Mutating a minibinder against quinol monooxygenase YgiN

Target, quinol monooxygenase YgiN: MAVLMVRATVRPECVDELEAALRKMFAAIEAARPKGVRYASYRLPDGVTYLAELEIADGIENPLSAIQEFREFQAGLKDWLAAPPSAERFEVRGAYAA

Starting binder: GLSKKLEKFFKELEKLSKNMKDFDFMEFIEIAMKLPENADPYDILKDLEKKIEEALEKGNKPKGLLYAVVYRNVEKKYFQ

Modelled complex:
Amino acid sequence: MAVLMVRATVRPECVDELEAALRKMFAAIEAARPKGVRYASYRLPDGVTYLAELEIADGIENPLSAIQEFREFQAGLKDWLAAPPSAERFEVRGAYAA
Amino acid sequence: GLSKKLEKFFKELEKLSKNMKDFDFMEFIEIAMKLPENADPYDILKDLEKKIEEALEKGNKPKGLLYAVVYRNVEKKYFQ
Repeated sequence: MAVLMVRATVRPECVDELEAALRKMFAAIEAARPKGVRYASYRLPDGVTYLAELEIADGIENPLSAIQEFREFQAGLKDWLAAPPSAERFEVRGAYAA
Repeated sequence: GLSKKLEKFFKELEKLSKNMKDFDFMEFIEIAMKLPENADPYDILKDLEKKIEEALEKGNKPKGLLYAVVYRNVEKKYFQ
């Protein structure tokens, strides 16, 4: 099982707009209750670097793609990012959630 | 190992990387998620190089950009 970690640097003047879109997106994800996905967004202490953690169950397409606010967030990134993102796959060796 | 045509493209890409207007983030995520596990990193880079060349041959610079970003991510991960 693998997880994708995406790192991105947001232009400082765009942080507030990105944060508003992020809140809207996660509200929509919570309402839709998609299955087979784990998705989390983190902001580093510098206030502009974000990490997105995405894990999708084997054999399914990304269920977040069906959510309009997820597509809108991804489309907005071209206006908010300072540089292309980086992505890395990690093998999951263990996980726990309550 | 990049061809001379691709070295020129990557140089141009670095100058244009601040303009993200044609970057499809949903497709970027899909490409990154589908990279082969347990494959030889050199073979991954060769496949990505071929995909960049195919995109450029078809005049599809935005697709070439997606594969080029993934190419640099893989290169940094395994050859840094």

Every structure and binding outcome here is a computed prediction, and none has been measured in an experiment.

1. When S17→D, F28→M and N73→F are introduced into the starting binder, our first parent, predicted binding is greatly weakened. In the parent, binder S17 rests on target P84 and binder F28 on target P85 and A87, while binder N73 touches target S86 and hydrogen-bonds to the A87 backbone. A phenylalanine side chain cannot make that bond, which may contribute, but the mutant has no reliable bound structure to inspect. We keep the parent.

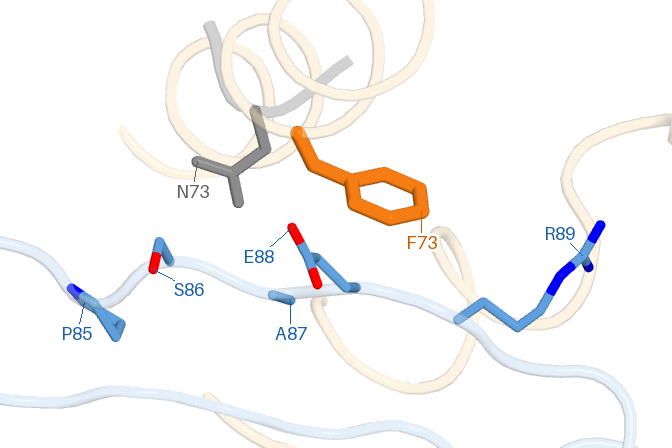
Binder N73→F, with the old side chain in gray, the new one in orange and target P85, S86, A87, E88 and R89 in blue. The close-ups each come from a single predicted structure, whose polar contacts are dashed; a bond that most other predictions lack is treated as absent in the text.

2. The mutation is E37→L, and predicted affinity improves. In a binder loop, E37 forms a salt bridge with target R89. Leucine gives up the charge pair but still lies against R89, and it also reaches target A2, F90 and E91. Broader nonpolar contact seems to be worth more here than the salt bridge, plausibly because even charged side chains offer carbon stems to pack against. This mutant becomes the parent.

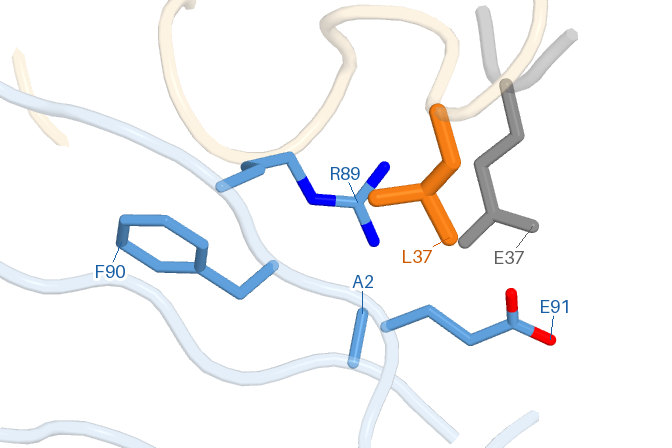
Binder E37→L beside target A2, R89, F90 and E91.

3. Against the parent, the mutant with F28→W, M33→Q and K77→Q is predicted to bind worse. On binder helix 2, W28 adds target V6 and S86 to its contacts, and Q33 keeps methionine's contacts with target L4, I56 and the R89 backbone. On helix 4, Q77 loses the salt bridge to target E88. Elsewhere, binder I29 settles against target L54, and binder K34 pairs with target E61. The lost charge, or a polar amide beside hydrophobic residues, may outweigh these gains. The parent stays.

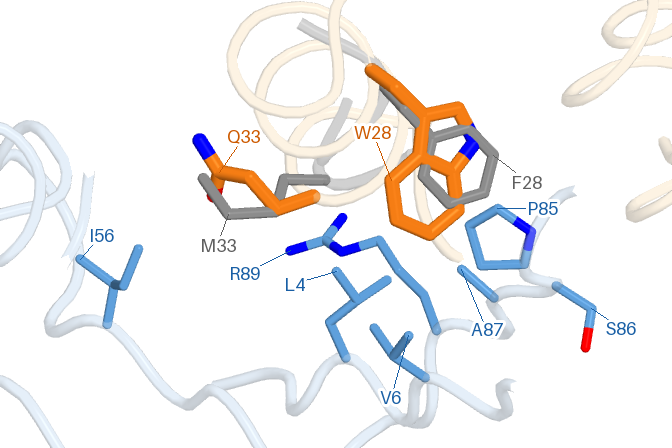
Binder F28→W and M33→Q with target L4, V6, I56, P85, S86, A87 and R89.

4. Adding I29→V, L37→Q and N73→Y is expected to make binding much weaker. The mutant cannot be placed on the target with confidence, so we reason from the parent. Glutamine makes binder position 37 polar, tyrosine puts a bulky ring where binder N73 bonds to the target A87 backbone, and valine shortens a side chain that only grazes the target. Any of these could matter, and none is kept.

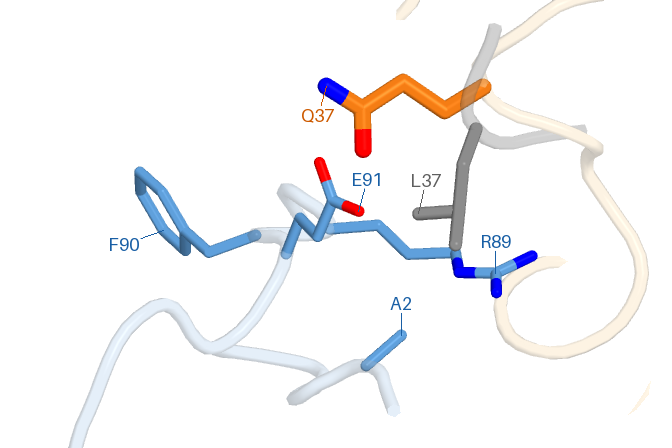
Binder L37→Q near target A2, R89, F90 and E91.

5. When M26→F, L37→E and Y42→R enter the parent, modelled binding is greatly weakened. Binder M26, on helix 2, lies across target S65, F70, R71 and Q74, whereas the stiffer phenylalanine retains only S65. Binder E37 recovers its salt bridge to target R89 but gives up leucine's wider contact, undoing the earlier favorable swap. Binder I29 gains contact with target L4, and position 42, on helix 3, has no lasting partner either way. Lost packing at 26 and 37 is a likely cause, and the parent stands.

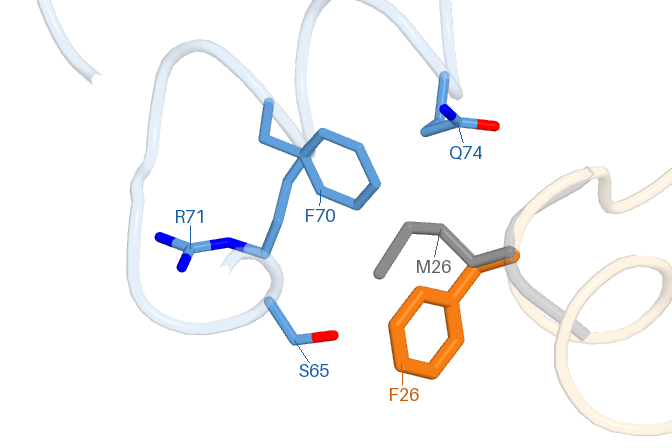
Binder M26→F with target S65, F70, R71 and Q74.

6. The mutations are M20→R, M26→I and V69→I, and predicted affinity falls. Binder loop residue M20 nestles against target K78, A83 and P84, and arginine trades this for a hydrogen bond to the target L81 backbone. Binder I26 holds target R71 and Q74 but loses S65 and F70, while binder I69 meets target P84 just as valine does. The flexible, nonpolar methionines may simply fit these surfaces better, though their effects cannot be separated. We discard the mutant.

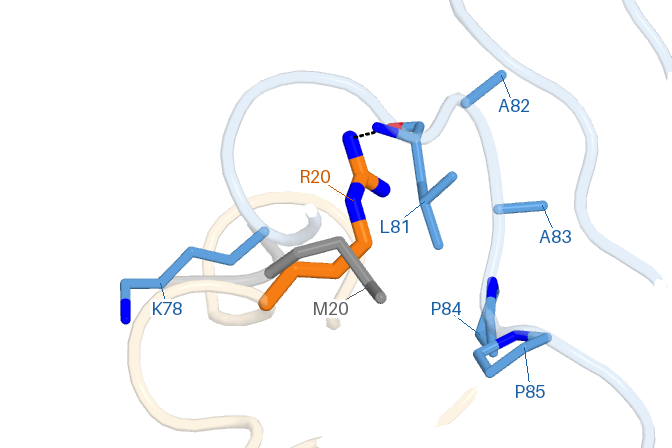
Binder M20→R beside target K78, L81, A82, A83, P84 and P85.

7. Compared with the parent, I29→F is predicted to bind worse. Binder I29, on helix 2, only brushes target L4, L54 and Q74. Phenylalanine presses against target L4, V6 and Q74, and binder K77 gains a hydrogen bond to the target R89 backbone. These contacts do not explain the loss, and they warn us that more contact need not mean a better design. Isoleucine stays.

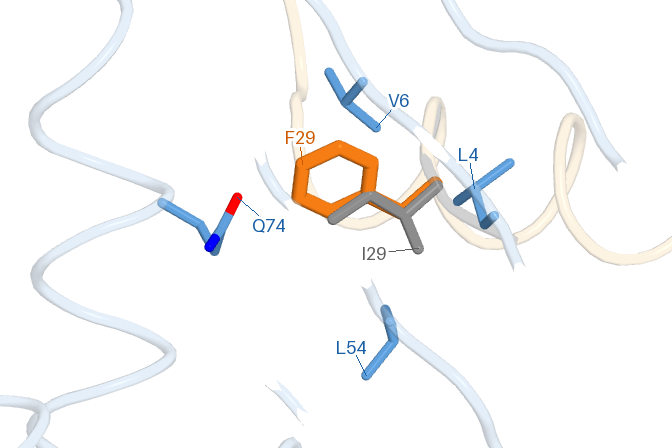
Binder I29→F among target L4, V6, L54 and Q74.

8. Adding F9→Q, N19→D and G64→A is expected to make binding tighter. Binder positions 9 and 19 lie on helix 1 and position 64 on helix 4, and none touches the target consistently, before or after. Binder L37 even loses target E91, so the contacts do not account for the gain. Alanine favors a helix more than glycine does and might steady the fold, but no mutation is tested alone. All three pass into the new parent.

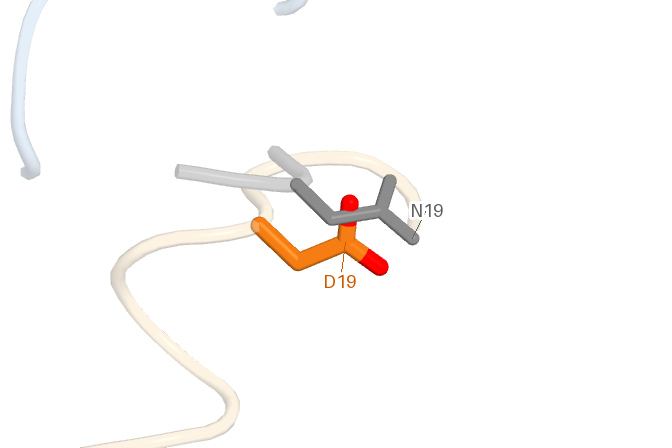
Binder N19→D, with no target residue near enough to be drawn.

9. When I29→M, A32→S and E54→K are introduced, predicted binding is weakened. Binder M29 sits more firmly than isoleucine on target L4, F70 and Q74. Binder S32, also on helix 2, keeps alanine's contact with target L4, and position 54, on helix 3, makes no stable contact in either form. Binder N73, however, loses its hydrogen bond to the target A87 backbone, which may be part of the cost. The parent is retained.

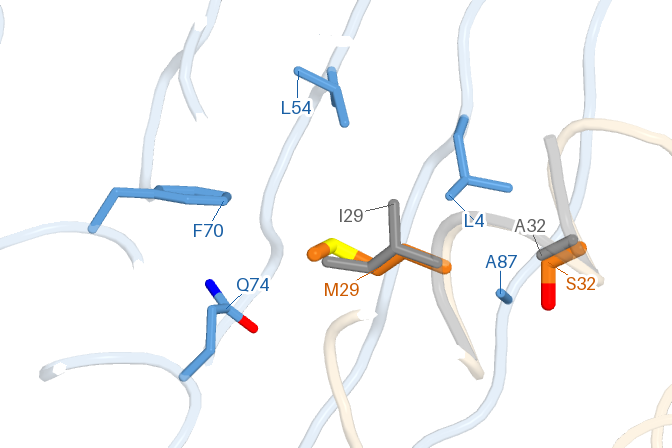
Binder I29→M and A32→S with target L4, L54, F70, Q74 and A87.

10. The mutation is A32→S alone, and predicted affinity drops sharply. Serine still touches target L4, but binder L37 loses target F90, and the bond from binder N73 to target A87 disappears again. A hydroxyl is probably costly against this hydrophobic spot and may disturb how the binder sits. The milder loss in mutant 9 suggests that I29→M, E54→K or both partly compensate. We keep alanine.

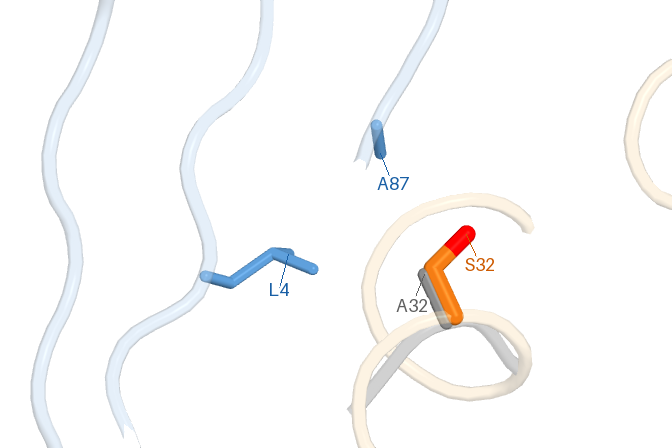
Binder A32→S next to target L4 and A87.

11. Relative to the parent, the mutant with F25→Y, F28→L and L37→N is predicted to bind far worse. No dependable bound arrangement emerges. In the parent, binder F25 on helix 2 lies among target Q74, L77, K78, L81 and P85, binder F28 covers target P85 to A87, and binder L37 meets target A2, R89 and F90. Altering these hydrophobic anchors together probably removes too much support, and the parent stays.

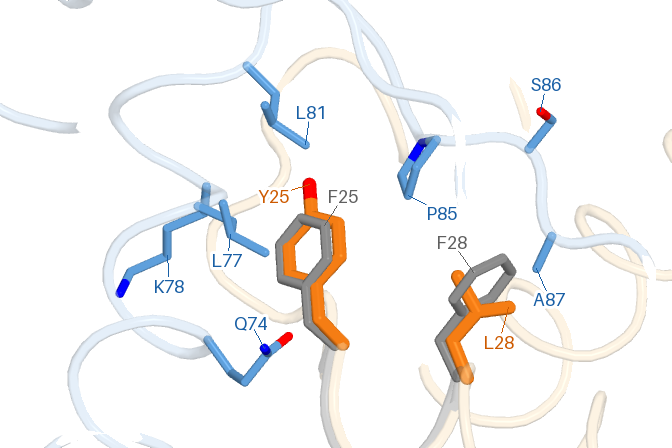
Binder F25→Y and F28→L with target Q74, L77, K78, L81, P85, S86 and A87.

12. Adding F28→I, V69→E and K77→M is expected to make binding much weaker. The mutant's position on the target is uncertain, so its contacts are unknown. Chemically, it removes the aromatic ring over target P85 to A87, brings a charge beside target P84 and takes away the positive charge next to target E88. Each is a plausible liability, and none is carried forward.

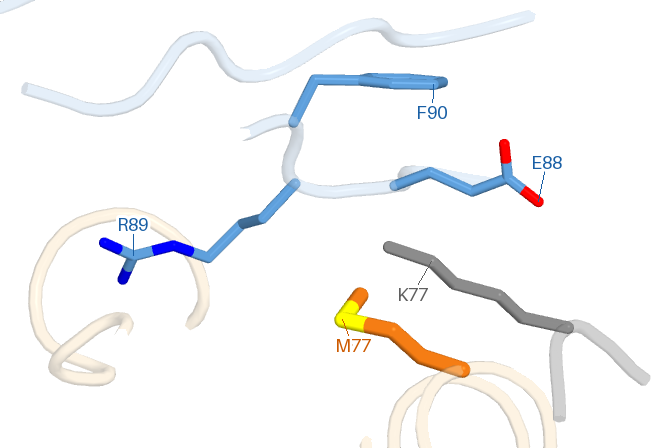
Binder K77→M beside target E88, R89 and F90.

13. When F25→Y, L37→E and K77→N are made in the parent, computed binding is greatly weakened. Binder Y25 loses target Q74, and binder E37 only skims target A2 and R89. Binder N77 still touches target E88 but bonds to the backbone of A87 instead of R89. Binder M20 also slips off target K78 and L81. The interface appears to loosen at both ends, though no single mutation can be blamed. We keep the parent.

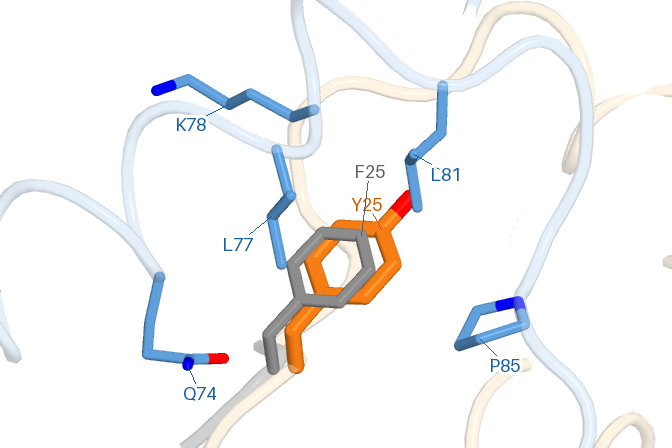
Binder F25→Y among target Q74, L77, K78, L81 and P85.

14. The mutations are S17→A, K76→N and K77→R, and predicted affinity improves. Binder R77 keeps lysine's contact with target E88 and its hydrogen bond to the R89 backbone, and it now reaches target F90. Binder L37 also regains target E91. Before and after, binder position 17 only grazes target P84, and position 76 has no steady partner. Arginine's flat, charged end suits a site with acidic and aromatic neighbors, making it a plausible but unproven source of the gain. This mutant becomes the parent.

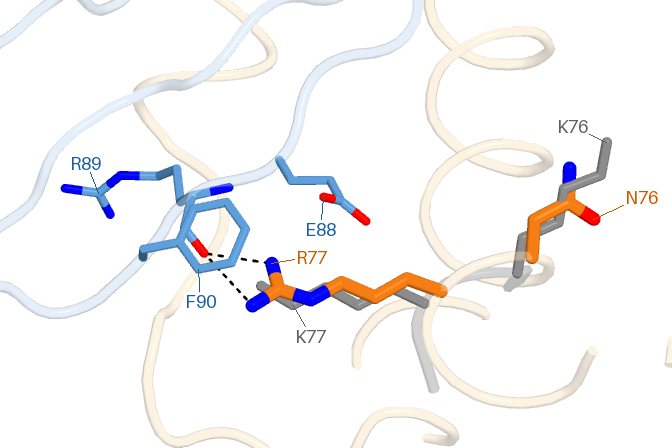
Binder K77→R and K76→N with target E88, R89 and F90.

15. Set against this parent, the mutant with F28→N, L35→Y and L37→E is predicted to bind far worse. It yields no trustworthy complex. Binder loop residue L35 bonds to target R89 through its backbone, which tyrosine could in principle also do. Suspicion therefore falls more on the polar replacements for binder F28 and L37, which in the parent cover much of target P85 to E91. The parent is unchanged.

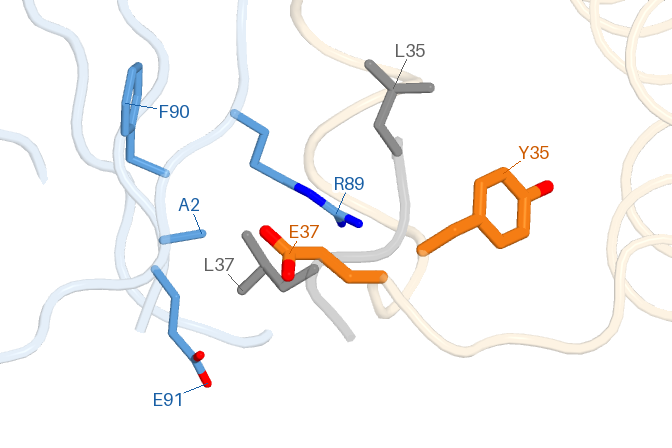
Binder L37→E and L35→Y near target A2, R89, F90 and E91.

16. Adding F23→A, I29→R and N38→S is expected to make binding much weaker. Again the bound structure is too uncertain to read. In the parent's loops, F23 leans on target P85 and N38 lightly touches target E91. Alanine removes the F23 ring, and arginine at binder position 29 would bring a charge toward hydrophobic target L4, L54 and F70. Either could be costly, and we discard the mutant.

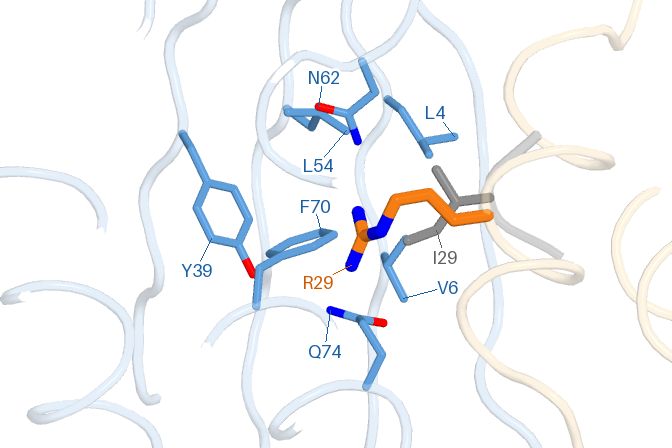
Binder I29→R with target L4, V6, Y39, L54, N62, F70 and Q74.

The best design overall is mutant 14, which carries F9→Q, S17→A, N19→D, E37→L, G64→A, K76→N and K77→R. It is predicted to bind far better than the starting binder, and its interface is modelled with confidence.

Final binder: GLSKKLEKQFKELEKLAKDMKDFDFMEFIEIAMKLPLNADPYDILKDLEKKIEEALEKGNKPKALLYAVVYRNVENRYFQ

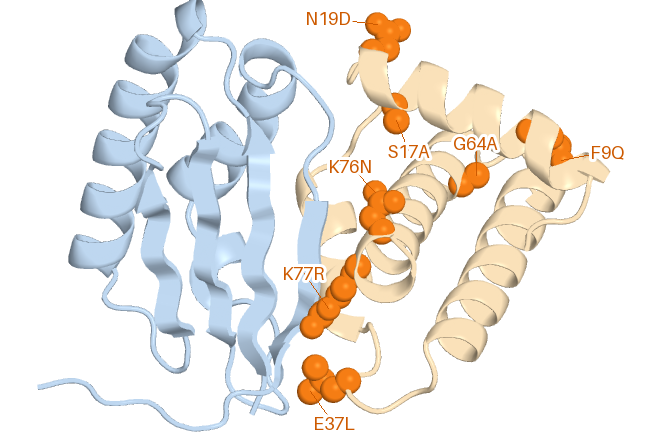
The whole final complex, with the target in pale blue, the binder in pale orange and the side chains that differ from the start as orange spheres.

What does YgiN want from a binder? The predictions favor a broad hydrophobic face. Binder F23, F25 and F28 gather around target P85, with F25 extending to the helix bearing target Q74, L77 and K78. Flexible methionines fill out the face: binder M20 near target L81 and P84, M26 near target F70, and M33 on target L4 and I56. The clearest evidence, from single mutations, favors leucine over glutamate at binder position 37, small nonpolar alanine over serine at 32, and isoleucine over phenylalanine at 29.

Along the target strand from S86 to E91, the favored design adds hydrogen bonds. The backbones of binder M33 and L35 engage target R89, the amide of binder N73 meets the target A87 backbone, and a long, positive side chain at binder position 77 lies on target E88 and bonds to the R89 backbone. Nearby, nonpolar binder V69 covers target P84.

The predictions argue against trading the packing at binder position 37 for a salt bridge, placing a hydroxyl at 32, or adding aromatic bulk at 29 merely to gain contact. Every mutant that replaces binder F25, M26, F28 or N73 also fares worse, although always alongside other mutations, so the case for preserving each of them is less direct.